Designing a minibinder against a Sphingomonas antitoxin-like protein

The target is an antitoxin Xre/MbcA/ParS-like toxin-binding domain-containing protein from Sphingomonas.

Target sequence: MTSSLIDQIENFLGQHSMSPITFGRKALGDPHFVRDLRGGRDVRLSTVERVKEFMEGYRADQPPFVKQPRRHRRTAPGMATA

Starting minibinder: MSEAQLREEAEDFIEVMREWRRENGLSSDVEADFRSPKYSPRTRREMYLAAAAQLIGPGTFSEATRERIVDAAIRILAAR

Predicted starting complex, target first:
Amino acid sequence: MTSSLIDQIENFLGQHSMSPITFGRKALGDPHFVRDLRGGRDVRLSTVERVKEFMEGYRADQPPFVKQPRRHRRTAPGMATA
Amino acid sequence: MSEAQLREEAEDFIEVMREWRRENGLSSDVEADFRSPKYSPRTRREMYLAAAAQLIGPGTFSEATRERIVDAAIRILAAR
């Protein structure tokens, strides 16, 4: 069994020297996301997928060259809108 | 942490501090701390450090990194 989402996020924060509040803003536009997740907030699968896609595509010092990384699939788990 | 990252973190901290104050029945006009100060600069810095420890999240950054973020936030707010 792989790490939980929160464990993956905590590792990402340390790896990239990024605060929880900046992570939430960048990944979802919600600076409280990590705090709420730490507190046991229920998270929709689509939100989990968006957060994982953010972490997979993140590059620290580059402009957002991945404006639509793989996110613009036509449905929730495959929409092409990125 | 680059200067761009530091400024970005400081701006995000400012917004979260604003929102926290609103949620707790306090004024969310954090710029007023600098235009109509109620506390000495030293006391205000101590309050901001306590807020950063709570709002950014324990155990994520070193104390030194949180201090850098707070000092950047102070500079940003003082210039507004």

All structures and binding effects described here are computed predictions, and none has been measured.

The first mutant, Glu19→Asp/Phe34→Ala/Ile56→Phe, is predicted to bind more tightly than the starting binder and becomes the reference, the best design so far, on which further mutations are made. In the binder's third helix, Ile56 only grazes the target, whereas Phe56 rests against target Ser19 and Ile21 and makes a backbone hydrogen bond to Arg38. The larger ring plausibly fills the space better, although no mutation is tested alone. In the first helix, the shorter Asp19 keeps the hydrogen bond to target His32 but loses the packing. Position 34 has no lasting target contact.

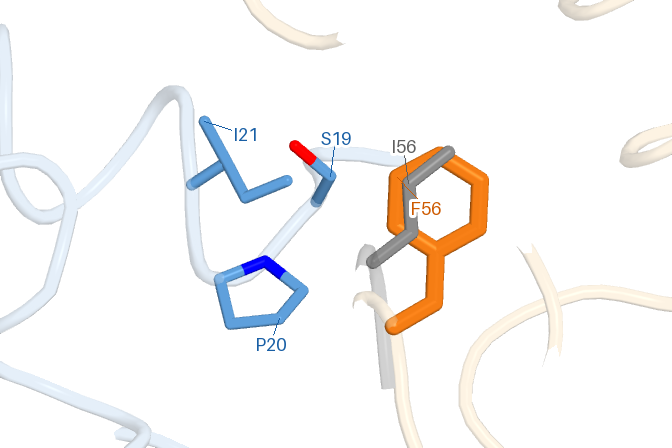
Ile56→Phe beside target Ser19, Pro20 and Ile21, with the old side chain gray, the new one orange and target residues blue. Only one of the repeated predictions is pictured each time, with dashes for its possible hydrogen bonds; a bond that most other predictions lack is treated as absent in the text.

With Met1→Trp/Asp12→Asn, predicted binding is much weaker, and the reference stands. Either residue at the binder's N terminus lies against target Ser17. Asn12, in the first helix, hydrogen-bonds to target Thr22 and Arg25, but a neutral amide cannot reproduce the salt bridge from Asp12 to Arg25. The missing charge is the likelier cause.

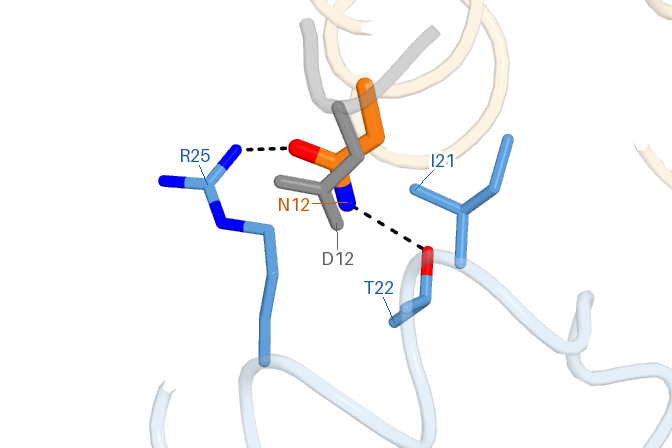
Asp12→Asn with target Ile21, Thr22 and Arg25.

Val16→Ala/Gln54→Asp is predicted to be advantageous, and both mutations enter the reference. Ala16, in the first helix, gives up valine's contact with target Pro31 but keeps Ile21. Further along, binder Asp19 now packs against target His32, and binder Glu23 forms a salt bridge with Arg35. A smaller side chain may let this end of the helix settle closer. Position 54 makes no persistent contact before or after.

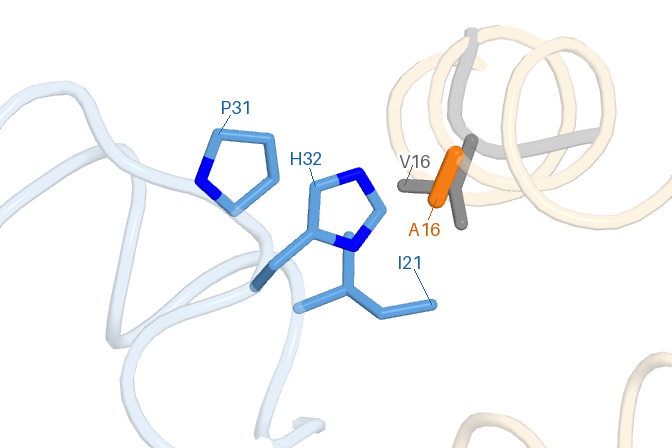
Val16→Ala with target Ile21, Pro31 and His32.

Phe13→Leu/Phe56→Lys/Thr60→Leu is predicted to be very damaging and is discarded. No reliable complex emerges, so only the old contacts offer clues. Binder Phe56 covers target Ser19, Pro20 and Ile21, a largely nonpolar patch that probably suits a charged lysine poorly. Thr60, in the loop after the third helix, also rests on target Pro20, while Phe13 only brushes Ile21.

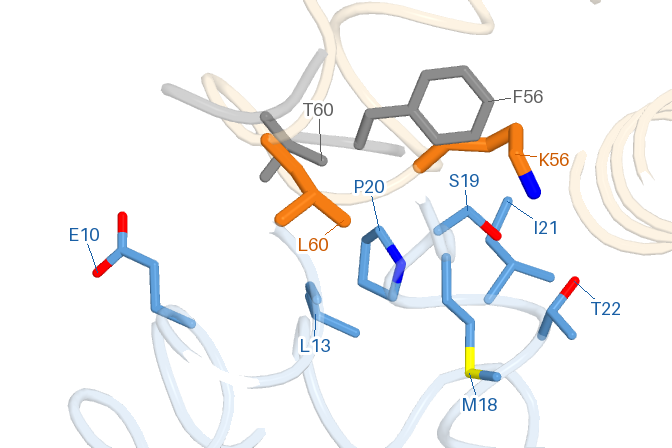
Phe56→Lys and Thr60→Leu, overlaid on the reference pose, near target Leu13, Ser19, Pro20 and Ile21.

The modelled interaction gets stronger with Glu15→Ile/Phe56→Tyr, which becomes the reference. Tyr56 covers the same patch as phenylalanine and makes a backbone hydrogen bond to target Arg38, a bond that does not involve its added hydroxyl. In the first helix, Ile15 lightly touches target Pro31, where glutamate had no regular contact. These small differences do not establish which mutation helps.

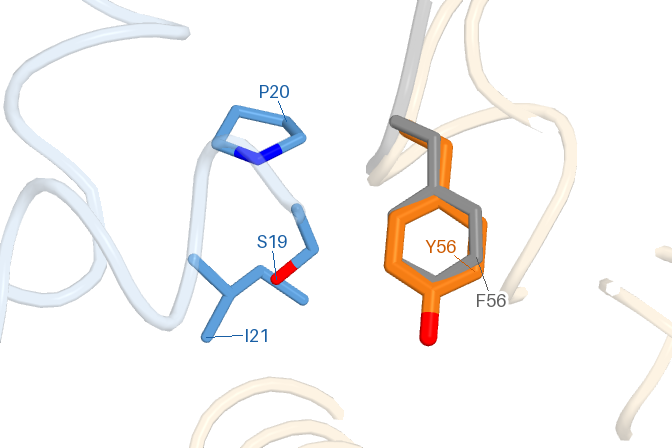
Phe56→Tyr with target Ser19, Pro20 and Ile21.

Glu8→Leu/Phe13→His/Leu55→Phe is predicted to bind far more weakly and is not kept. Its placement on the target is uncertain. Leucine cannot make the salt bridges that join Glu8, in the first helix, to target Arg25 and Lys26. The other mutations may disturb the fit around target Ile21, which binder Leu55 presses against and Phe13 just reaches.

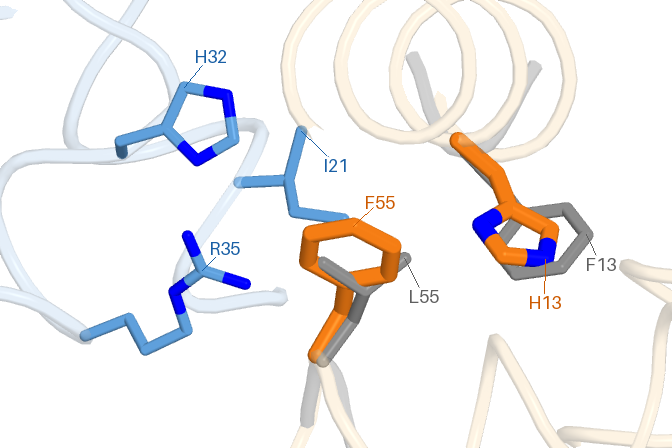
Leu55→Phe and Phe13→His near target Ile21, His32 and Arg35.

Gln5→Arg/Asp19→Ser is predicted to be harmful, leaving the reference unchanged. Early in the first helix, Gln5 hydrogen-bonds to the target backbone at His16 and Ser17, but arginine retains only the Ser17 bond. The binder's new Ser19 still hydrogen-bonds to target His32, without aspartate's packing. Either loss could contribute.

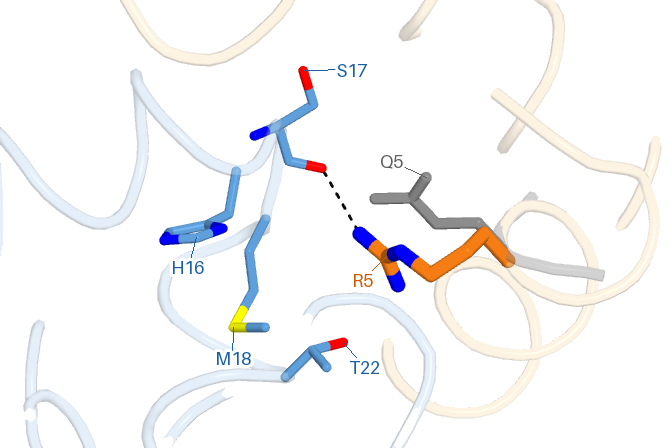
Gln5→Arg with target His16, Ser17, Met18 and Thr22.

For Asp12→Asn/Phe61→Asn, predicted binding is far weaker, and the mutant is dropped. It has no dependable pose. It again removes the charge facing target Arg25, and it replaces the loop phenylalanine that lies along target Ser17, Met18 and Ser19. A small polar amide probably cannot cover that stretch as a broad ring does.

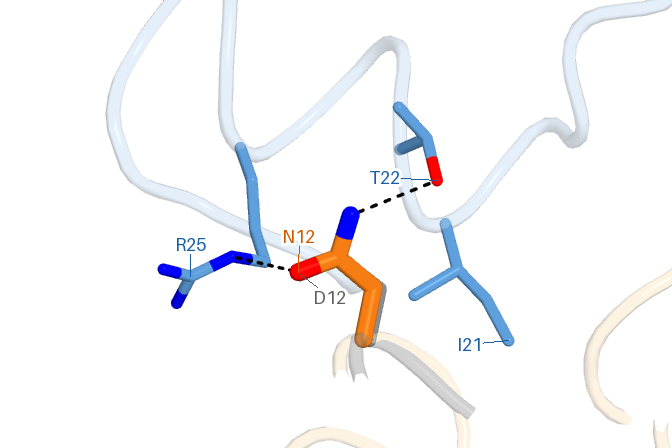
Asp12→Asn near target Ile21, Thr22 and Arg25.

Glu9→Asp/Asp12→Leu/Ala16→Val is predicted to be highly damaging and is rejected. The model cannot place it with confidence. In the reference's first helix, Glu9 hydrogen-bonds to target Ser19, including its backbone, and to Thr22. Aspartate has the same charge but may be too short to do this. Leu12 can form neither the hydrogen bond to target Thr22 nor the salt bridge to Arg25, and Val16 restores bulk beside Ile21.

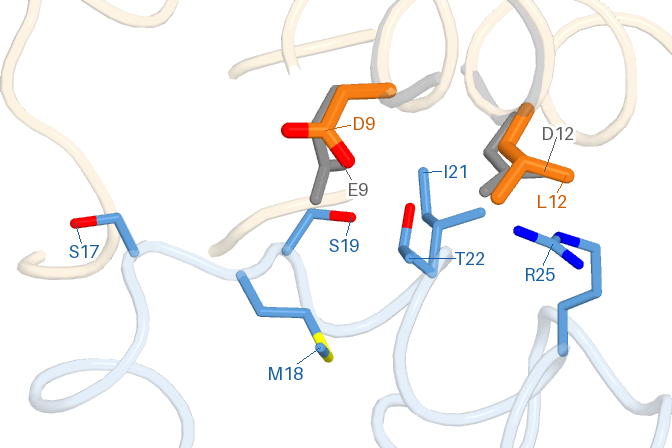
Asp12→Leu and Glu9→Asp, overlaid on the reference pose, near target Ser19, Ile21, Thr22 and Arg25.

The modelled interaction gets much weaker with Asp19→Ser/Ala34→Met, so neither mutation is retained. No convincing complex is found. Serine has already appeared as a less complete partner for target His32, but the contacts do not explain so large a loss. Position 34, in the second helix, has no stable target contact in the reference, so any effect of methionine may be indirect.

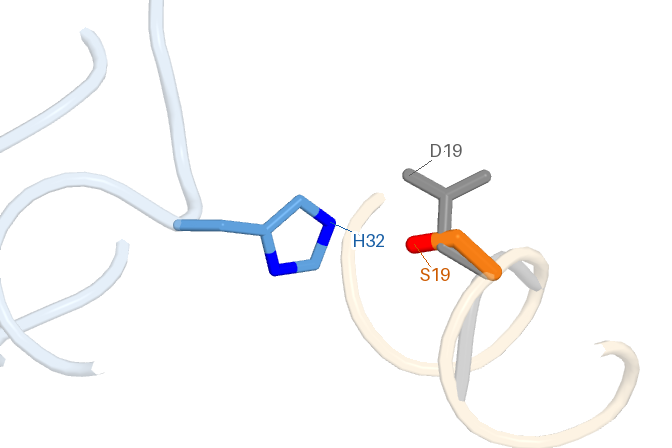
Asp19→Ser, overlaid on the reference pose, beside target His32.

Met1→Ala/Phe61→Asn is predicted to bind much more weakly and is set aside. Neither new residue holds a contact with the target. Met1 only skims target Ser17, whereas Phe61 spans Ser17 to Ser19, so losing the ring probably matters more. Here the penalty appears with binder Asp12 intact.

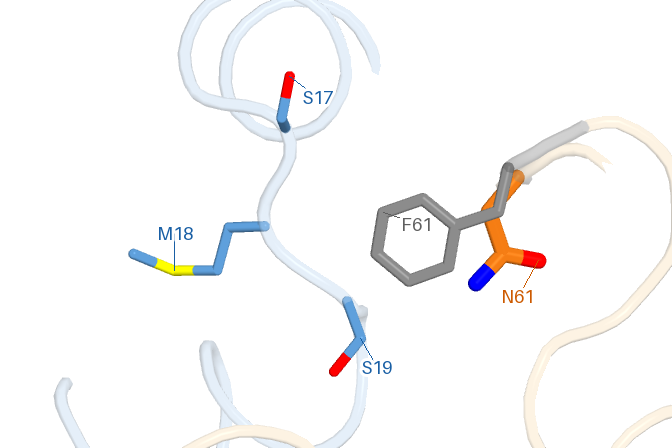
Phe61→Asn with target Ser17, Met18 and Ser19.

Asp19→Leu/Phe61→Tyr is predicted to be very harmful, and the reference is retained. Leu19 packs against target Pro31 and His32 but cannot hydrogen-bond through its side chain. Tyr61, although aromatic, keeps only target Ser19 from phenylalanine's footprint. Binder Ala16 and Glu23 gain hydrogen bonds to target His32, while Gln5 and Glu9 lose theirs to the target backbone. The first helix seems to shift, and the gains at one end apparently do not repay the losses at the other.

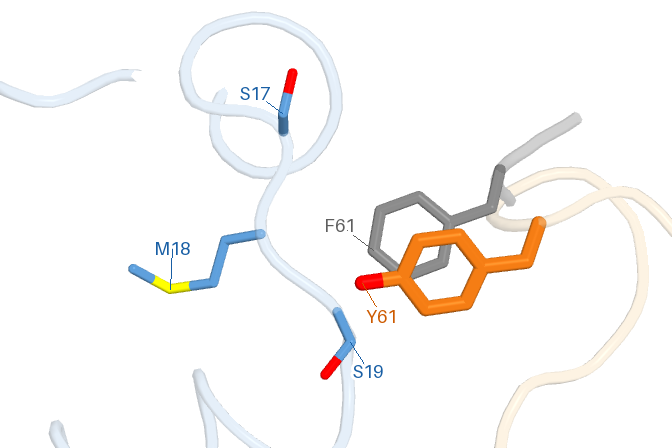
Phe61→Tyr with target Ser17, Met18 and Ser19.

Predicted binding is weaker for Glu9→Ala/Phe61→Leu, which is not carried forward. Ala9 scarcely reaches target Ser19 and Thr22, and glutamate's hydrogen bonds disappear. Leu61 contacts target Ser19 and Pro20 but leaves Ser17 and Met18, suggesting that a hydrophobic side chain only partly substitutes for the ring. Binder Gln5 also loses its bond to the target's Ser17 backbone.

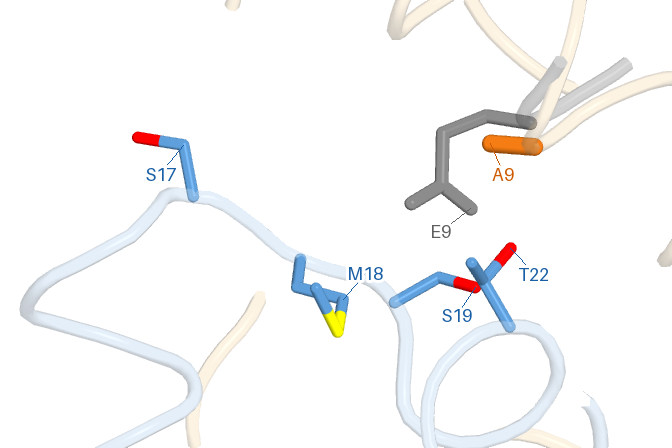
Glu9→Ala with target Ser17, Met18, Ser19 and Thr22.

Gln5→Leu/Tyr56→Met is predicted to be severely damaging and is discarded. Lacking an amide, Leu5 cannot bond to the target backbone at His16 and Ser17 and loses steady contact. Met56 preserves the contacts with target Pro20, Ile21 and Arg38 but not Ser19. A flexible chain may cover this patch less well than a flat ring.

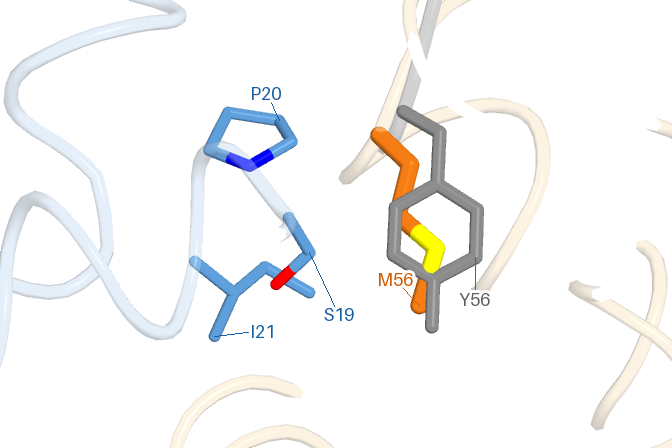
Tyr56→Met with target Ser19, Pro20 and Ile21.

With Phe13→Tyr/Ala16→His, the modelled interaction gets far weaker, and the reference stays. The binder's new His16 reaches target His32 as well as Ile21, but Tyr13 loses the faint contact with Ile21. Binder Asp19 no longer packs against target His32, Tyr56 leaves Pro20, and Gln5 loses its bond to Ser17. Extra bulk may be holding the binder away from its other contacts.

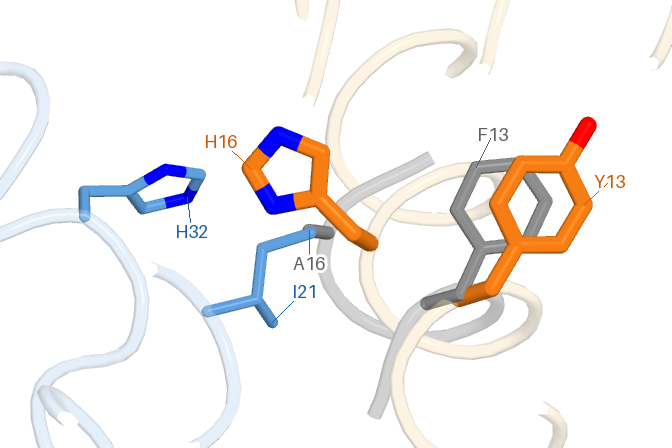
Ala16→His and Phe13→Tyr with target Ile21 and His32.

Ala16→Val/Thr43→Glu/Phe61→Pro is predicted to bind more weakly and is not adopted. Val16 adds contacts with target Pro31 and His32, while the compact Pro61 keeps Ser19 but abandons Ser17 and Met18. Position 43, in the third helix, makes no lasting contact. The result fits preferences for a small residue at 16 and phenylalanine at 61, without separating them.

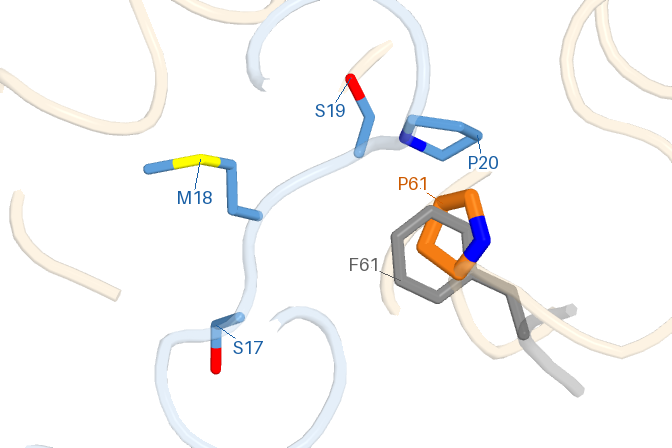
Phe61→Pro with target Ser17, Met18, Ser19 and Pro20.

Glu9→Leu/Tyr56→Phe is predicted to be strongly harmful and is rejected. Phe56 reproduces tyrosine's contacts and was present in earlier references, which points toward position 9. Leu9 still lies against target Ser19, but it loses contact with Thr22 and all of glutamate's hydrogen bonds. Nonpolar packing appears to be a poor substitute at this polar site.

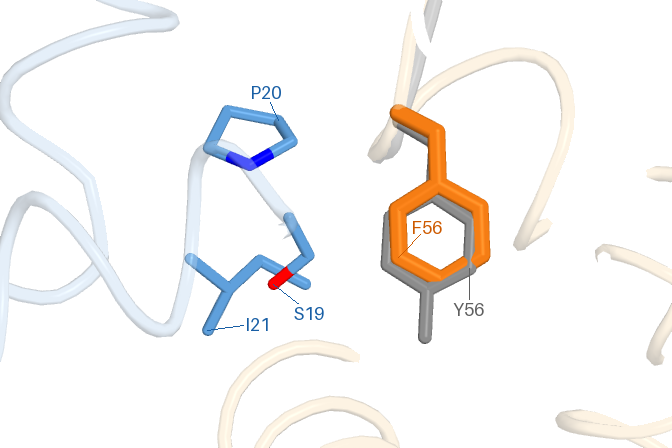
Tyr56→Phe with target Ser19, Pro20 and Ile21.

Predicted binding is much weaker with Trp20→Phe/Glu23→Pro, so the reference stands. Both tryptophan and phenylalanine touch the target only lightly near Arg35. Pro23 removes the salt bridge to that arginine and, lacking a backbone NH, may distort the first helix. Binder Ala16 and Leu55 gain contacts with target His32, but Gln5 loses its hydrogen bonds and Glu8 its salt bridge to Arg25, suggesting a shifted helix.

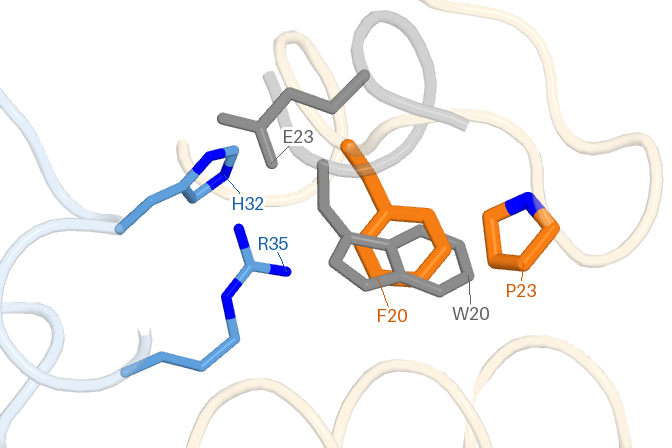
Trp20→Phe and Glu23→Pro near target His32 and Arg35, with the old binder overlaid on the new pose.

Met1→His/Thr60→Tyr/Phe61→Thr is predicted to bind far more weakly and is not kept. Its pose is unreliable. In the reference, Met1 contributes little contact, but Thr60 hydrogen-bonds to target Arg38 and Phe61 covers Ser17 to Ser19. Moving the aromatic ring back along the loop probably preserves neither interaction.

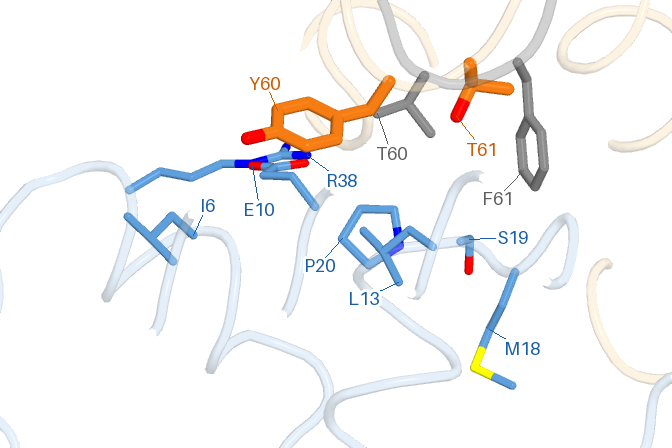
Thr60→Tyr and Phe61→Thr, overlaid on the reference pose, near target Leu13, Met18, Ser19, Pro20 and Arg38.

The best design overall is the reference established by Glu15→Ile/Phe56→Tyr. It differs from the start by Glu15→Ile/Val16→Ala/Glu19→Asp/Phe34→Ala/Gln54→Asp/Ile56→Tyr. It is predicted to bind much more tightly than the start, and its interface is modelled with confidence.

Final minibinder: MSEAQLREEAEDFIIAMRDWRRENGLSSDVEADARSPKYSPRTRREMYLAAAADLYGPGTFSEATRERIVDAAIRILAAR

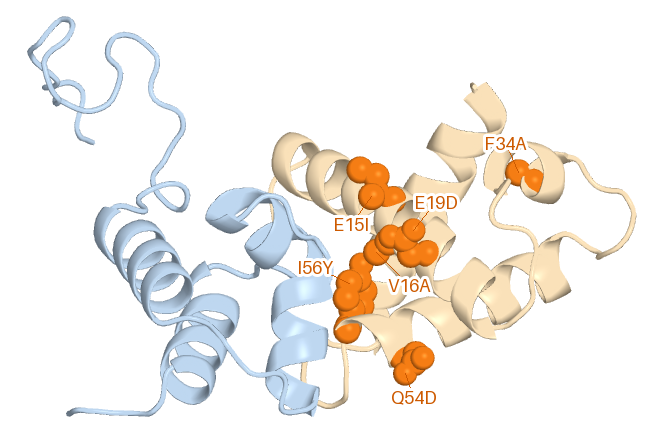
The final complex, with the target pale blue, the binder pale orange and side chains that differ from the start as orange spheres.

Because the mutations come in groups, the preferences at single positions are inferences. Along the binder's first helix, the predictions favor polar side chains matched to their partners. Gln5 bonds to the target backbone at His16 and Ser17, and Glu9 to target Ser19 and Thr22. Binder Asp19 meets target His32. Acidic residues answer the target's positive charges, with Glu8 facing Arg25 and Lys26, Asp12 facing Arg25, and Glu23 facing Arg35.

Around target Ile21, the predictions favor a small alanine at binder position 16, leucine at 55 and an aromatic ring at 56, where tyrosine also covers target Ser19 and Pro20. In the following loop, they favor Thr60 beside target Arg38 and Phe61 along target Ser17 to Ser19, where even tyrosine makes fewer contacts. They argue against removing the charge at 12, shortening Glu9, placing nonpolar residues at the hydrogen-bonding positions, adding bulk at 16, putting proline at 23, and giving up the ring at 56 or 61.